This site on cofilin from Basidiomycota, an actin-binding protein, posed a problem of mixed chemistry. A helix carrying both hydrophobic side chains and lysines lay among loops rich in polar and acidic groups, and a 63-residue minibinder had to fit against both kinds of surface. All structures and effects on binding described here were computed, not measured in a laboratory.

Target sequence: MGGREGDARTSSVHSPARPPRVIAHHSEPCRNPSFHIHLYTSFPTSVFLVSEMSSGVAVSQECLAQFQELKLGKKIKYIIYTLNAQNTEIVVAKTSTSSSYDDFLAELPPAECRYAIYDFEYEKGDEGKRNKICFFTWSPDDAKIKQKMVFASSKDALRKALVGISSEIQGTDFSEVSHETVLEKVSRSTF

Starting binder: NQEERKEENKIMEEIIMIIGMEKLETIRILRERGILSEETAERLKQAVLNELDEIDERMRRRQ

Predicted complex (target, then binder):
């Protein structure tokens, strides 16, 4: 019992961690104009510097390793990420070599959250094929509130670890992640 | 009506998520400052998460 990591009482260390923030509202503005984002902006977020939101969730080394394999090996076409059961670590749920976008969409559960990487191939006019590495945040309306919250607050930890992402796509239903929708987004940024 | 109830539920979900995120951030800061032990911080995080599950169950039964 006396073996507590008890140097927590050495609180004389001047280490002002960022005060509590409602940063998630900052990164996920409502797509629905009928509710007021102003409700939570009345908190004194302007008094403290807005910085990255952190849930304390770790990113497993496999997440990085498989992403590097996708970027460099060019065999893996997509990676599905999730949280472990304890919500302490982002882990790889699946990788695939399938170039079928429909196979990728089938990996997105209608009532659970996921992150994903898809190496998106498209035609750029007559210049031939191009590839863009797309990062997906899948947060369907039917997912449980707890899961949506934990995924929203953990996104930046994963996003920062995955260097080389070209486009980010956020989806709450399949129309927002359809091939047409993603094609339009990646084409606009390369035009 | 049905569409109006769905919109109210979305607003309530957003408010609940914002409050939950604020609670988790507070716990993280208190742990980082050494005010909470790792064990206590984990128990408090689980309590916040469990509350969200209970709220979610209540909201789904009201549909």

At the start, M17, M21 and L24 on the binder's first helix and L52 on its second gathered around target M149. Binder K10, E13 and D53 formed salt bridges with target D141, K148 and K146, respectively. Each step mutated the best design so far, called the incumbent, and was judged against it.

Step 1 made I11L on the first helix, where the isoleucine had no lasting contact with the target. Placed in the incumbent, the mutation left predicted binding about where it was, and it was not kept. The pose shifted, but leucine found no steady partner either, which probably explained the indifference.

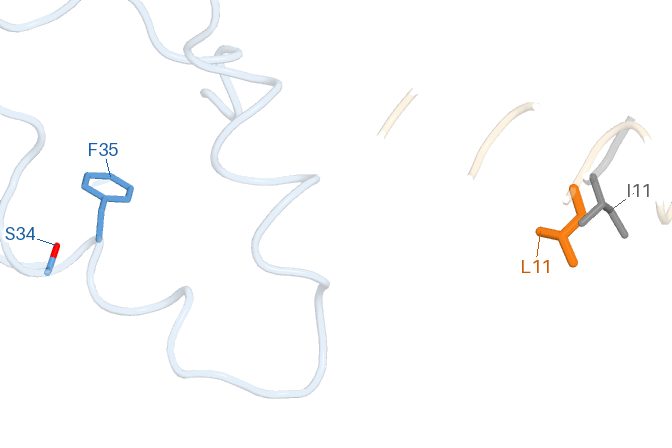
Binder mutation I11L, with the old side chain in gray, the new one in orange and target S34 and F35 in blue. In every panel, a dashed line is a polar contact in that particular model; some don't hold up in repeat predictions, and the text doesn't count them.

Step 2 made E22M, replacing a first-helix glutamate that also lacked a steady partner. This variant gained predicted affinity and became the incumbent. The binder settled into a different pose, yet the methionine held no consistent contact, so the contacts did not explain the gain.

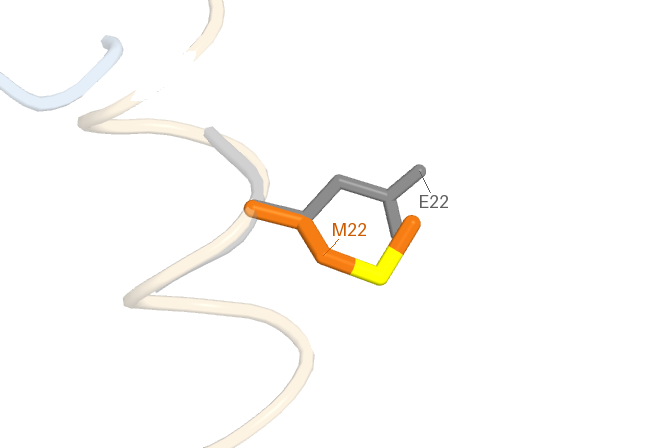
Binder E22M, with the old binder laid onto the new pose and no target residue near enough to draw.

Step 3 made L24T/E51A. Binder L24 had rested against target M149, while E51 on the second helix had no stable contact. In this variant, the modelled association was weaker than in the incumbent, and the pair was dropped. The pose moved, T24 only grazed target M149, and A51 remained unengaged. A shorter, more polar residue plausibly covered the methionine less well, though the two mutations were not separated.

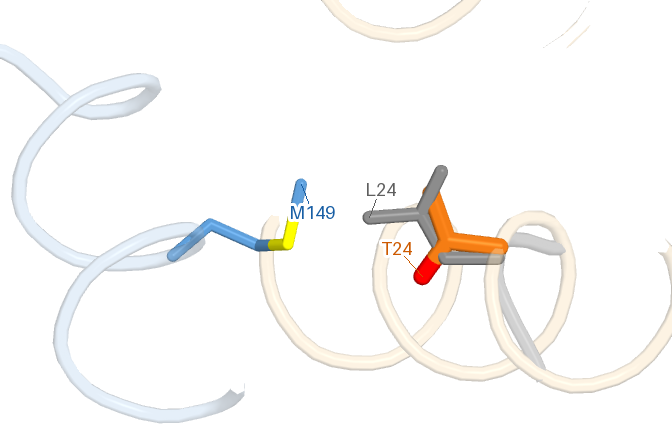
Binder L24T beside target M149, with the old binder laid onto the new pose.

Step 4 made E25D/K45R. Binder E25 on the first helix had lain against target M53, and K45 on the second had just brushed target N87. Predicted binding went up, and both mutations entered the incumbent. D25 stayed against target M53 and hydrogen-bonded to the backbone of S54, while R45 bonded to the backbone of target Q86 and N87. Binder M21, L24 and R28 picked up contacts with target M53, S55 and S54, respectively, although binder D56 lost its hydrogen bond to target I145. A better hold on two loops was the likely benefit, but this step alone could not apportion the credit.

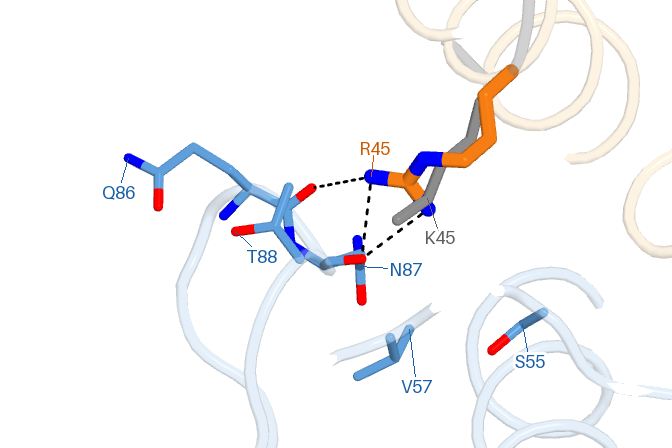
Binder K45R among target S55, V57, Q86, N87 and T88, with the old binder laid onto the new pose.

Step 5 made M21K on the first helix, where the methionine had nestled among target M53, M149 and S153. Computed binding deteriorated, and the incumbent stood. Of those partners, lysine retained only M149. In the altered pose, binder L49 reached target V150, but binder M22 and D25 no longer lay against target M53, and binder L24 left target S55. A charge was probably unwelcome between two target methionines.

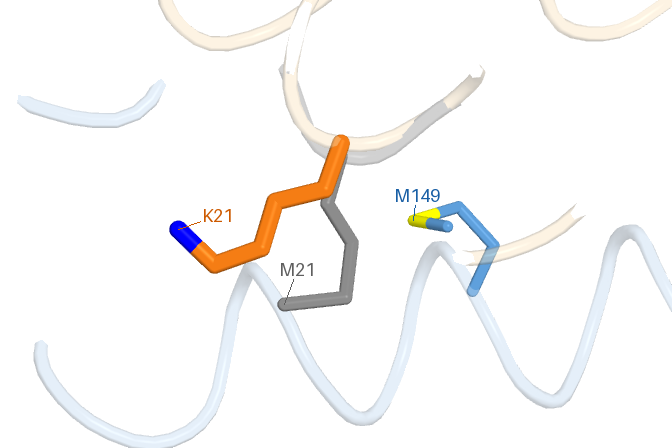
Binder M21K beside target M149, with the old binder laid onto the new pose.

Step 6 made M21Y/R60N, changing the same methionine along with a second-helix arginine that had hydrogen-bonded to the backbone of target D142. The pair shifted predicted binding unfavorably and was discarded. Tyrosine touched target V50, M53, M149 and S153 and bonded to the backbone of V50, M53 and S54, whereas N60 held nothing steadily. As the pose moved, binder D56 regained its bond to target I145 and binder R28 lost its bond to target S54. The tyrosine's bulk, the missing arginine or both may have outweighed the added contacts.

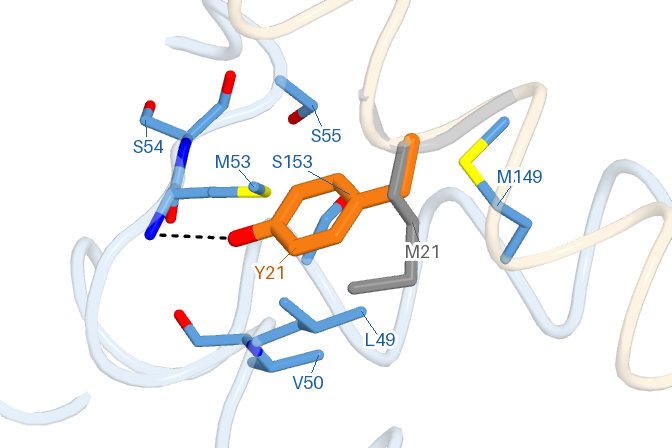
Binder M21Y among target V50, M53, S54, M149 and S153, with the old binder laid onto the new pose.

Step 7 made D25E, restoring glutamate where aspartate had touched target M53 and bonded to the S54 backbone. The variant roughly kept its predicted affinity, and D25 stayed in the incumbent. Glutamate made both contacts, though the pose changed, binder M22 left target M53, and binder R28 lost its bond to target S54. Since either acid served, K45R was the likely source of the gain in step 4.

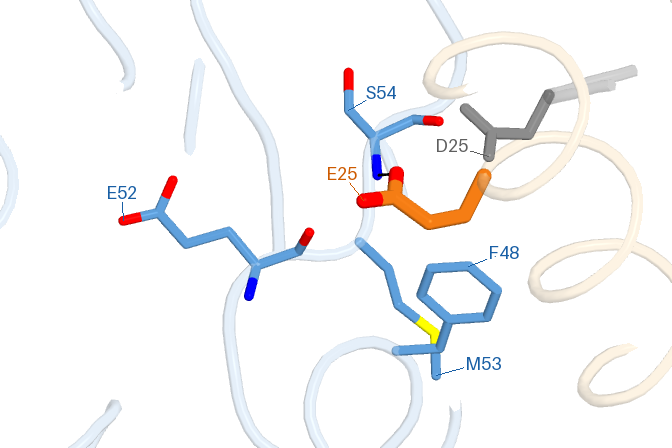
Binder D25E with target F48, E52, M53 and S54.

Step 8 made K10I/D56W. Binder K10 on the first helix had paired with target D141, and D56 on the second had sat against target K144 and I145. The modelled association was far weaker than in the incumbent, and neither mutation was kept. I10 had no steady partner, while W56 spread over target A143, K144 and I145. The pose shifted, and binder R45 and R60 lost their bonds to target Q86 and D142, respectively. Either the broken salt bridge or the large ring in place of a small acid could have been responsible.

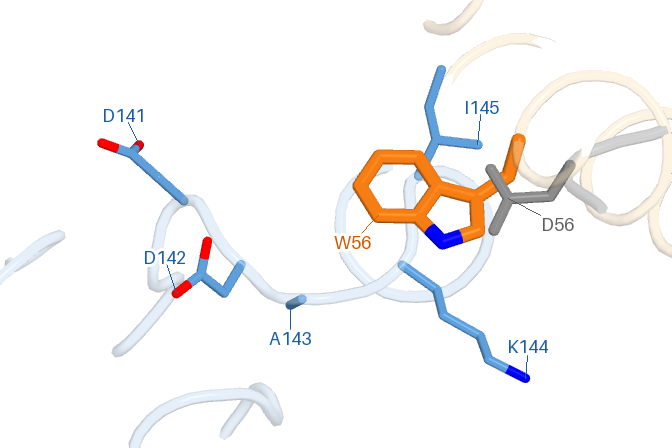
Binder D56W with target D141, D142, A143, K144 and I145.

Step 9 made D56I alone, again replacing the aspartate beside target K144 and I145. Predicted binding fell sharply against the incumbent, which was retained. The variant could not be placed reliably on the target, so no new contacts could be read. A small acid plausibly suited this spot, near lysines and an accessible backbone at the start of the target helix, in a way that neither isoleucine nor tryptophan could.

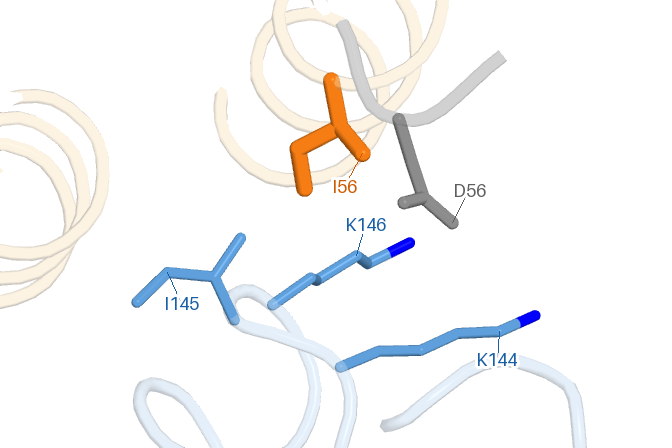
Binder D56I with target K144, I145 and K146.

Step 10 made E13P on the first helix, where glutamate had leaned on target I145 and formed a salt bridge with K148. Expected binding worsened, and the mutation was set aside. Proline still touched target I145 but offered no charge to K148, and its tendency to disrupt helices may have added to the cost.

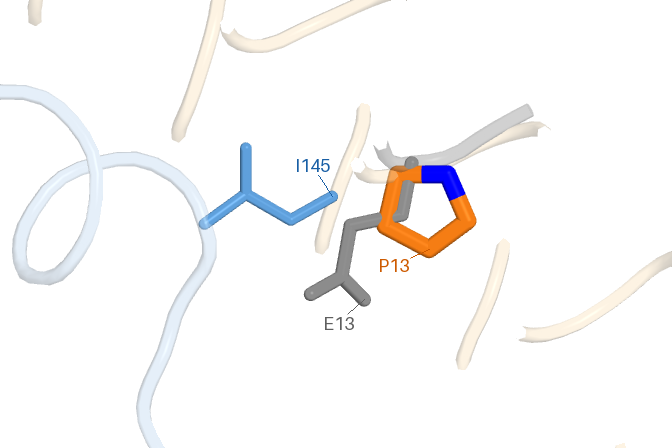
Binder E13P beside target I145, with the old binder laid onto the new pose.

Step 11 made R45F, replacing the arginine that had bonded to the backbone of target Q86 and N87. The mutation shifted predicted binding favorably and was carried forward. Phenylalanine lay against target V57 and N87. Binder R28 added contact with target S55, and binder L49 with target N87 and V150, while binder D56 left target K144. Both arginine and phenylalanine engaged this area more than the original lysine had, but nonpolar packing apparently paid better than hydrogen bonds that had to compete with water.

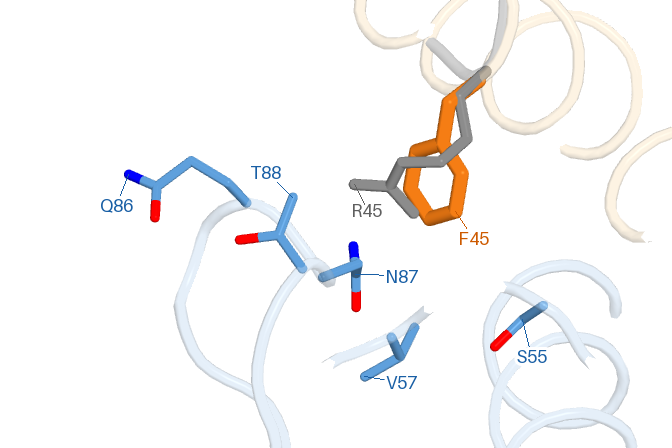
Binder R45F among target S55, V57, Q86, N87 and T88, with the old binder laid onto the new pose.

Step 12 made E42T on the second helix, where glutamate had only skimmed target T88. The variant held about the same computed affinity and was not adopted. Threonine made no lasting contact, suggesting that this peripheral position contributed little.

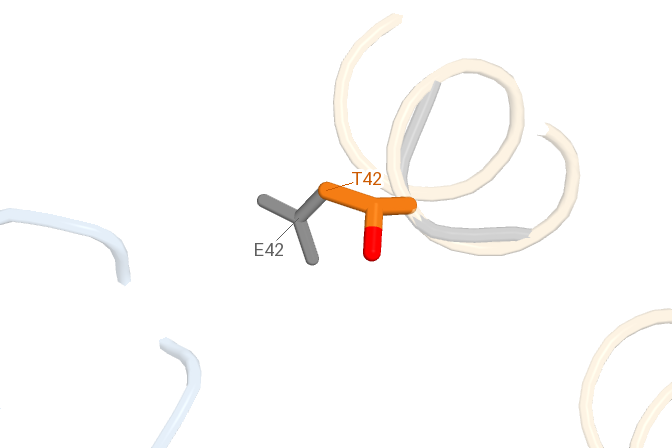
Binder E42T, with the old binder laid onto the new pose and no target residue near enough to draw.

Step 13 made E13D, shortening the acid that had met target I145 and K148. The predicted interaction was weaker than in the incumbent, so E13 remained. Aspartate scarcely reached target I145 and made no salt bridge to K148, and the bridge from binder K10 to target D141 also disappeared. Together with the proline result, this suggested that the position needed reach as well as charge.

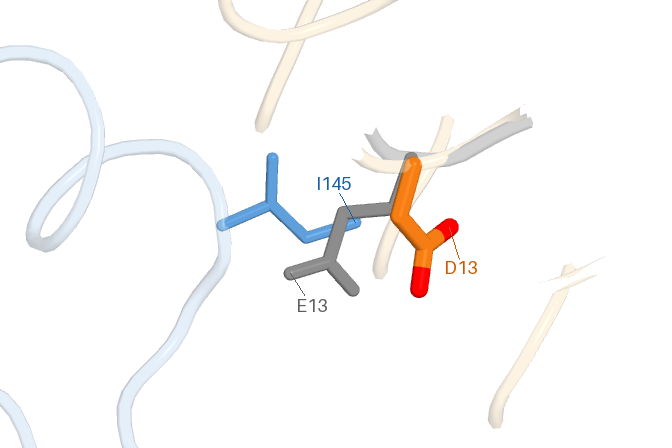
Binder E13D beside target I145, with the old binder laid onto the new pose.

Step 14 made R60Q, replacing the arginine bonded to the backbone of target D142. Modelled binding was essentially flat, and the incumbent stood. Glutamine found no steady partner, so that hydrogen bond seemed dispensable. This pointed toward the tyrosine as the problem in step 6, although asparagine at position 60 was never tested alone.

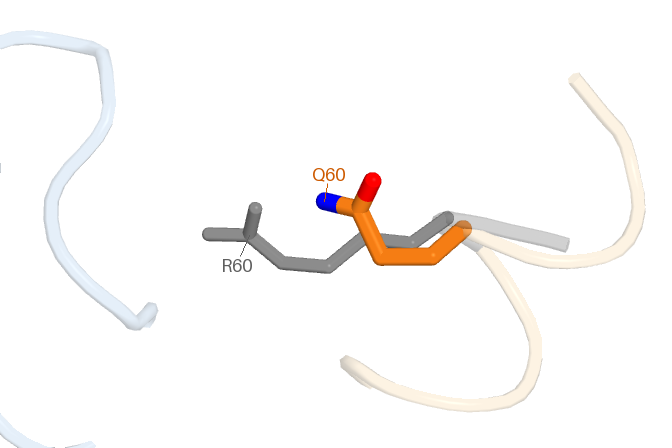
Binder R60Q, with the old binder laid onto the new pose and no target residue near enough to draw.

Step 15 made M21K in the incumbent that now carried F45, where the methionine had contacted target M53, M149, A152 and S153. Predicted binding deteriorated greatly, and the mutation was rejected. Lysine again kept only target M149. The pose moved, binder M22 and L24 came away from target M53 and S55, respectively, and binder D25 lost its bond to target S54. As in step 5, a charge in this hydrophobic spot appeared to loosen the hold on the adjoining loop.

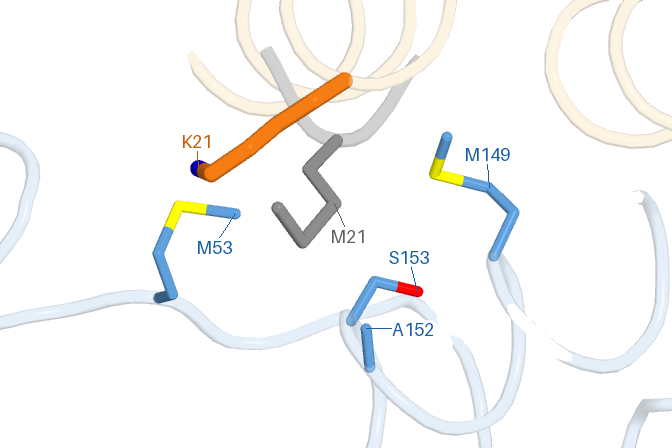
Binder M21K with target M53, M149, A152 and S153.

The best design overall came from step 11 and differed from the start by E22M/E25D/K45F. It was predicted to bind far better than the starting binder, and its interface was modelled with confidence.

Final binder: NQEERKEENKIMEEIIMIIGMMKLDTIRILRERGILSEETAERLFQAVLNELDEIDERMRRRQ

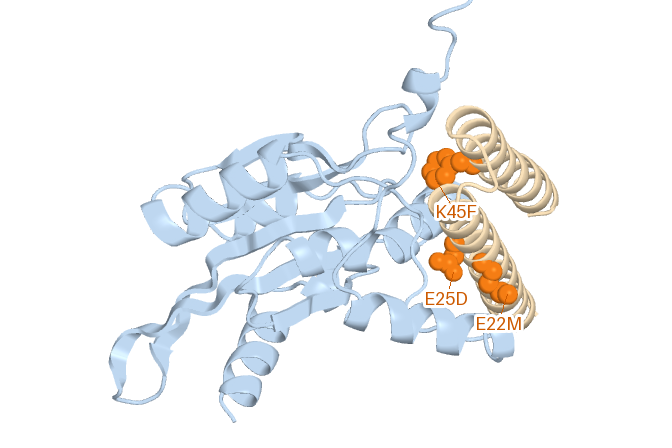
The whole final complex, with the target in pale blue, the binder in pale orange and the side chains that differ from the start as orange spheres.

The predictions favored a hydrophobic center, with binder M17, M21, L24 and L52 around target M149 and binder L49 against target V150. Beside it, they preferred an aromatic ring at binder position 45, facing target V57 and N87. The target loop from M53 to G56 was held by binder M22, R28 and an acid of either length at position 25. Along the charged edge, they favored a full-length glutamate at binder position 13 and aspartate at 56, while binder K10 and D53 supplied salt bridges whose individual worth was not isolated. Binder positions 11, 42 and 60 tolerated the single mutations tried. The predictions argued against lysine at 21, proline or a shorter acid at 13 and hydrophobic replacements at 56, and less certainly against tyrosine at 21 and threonine at 24.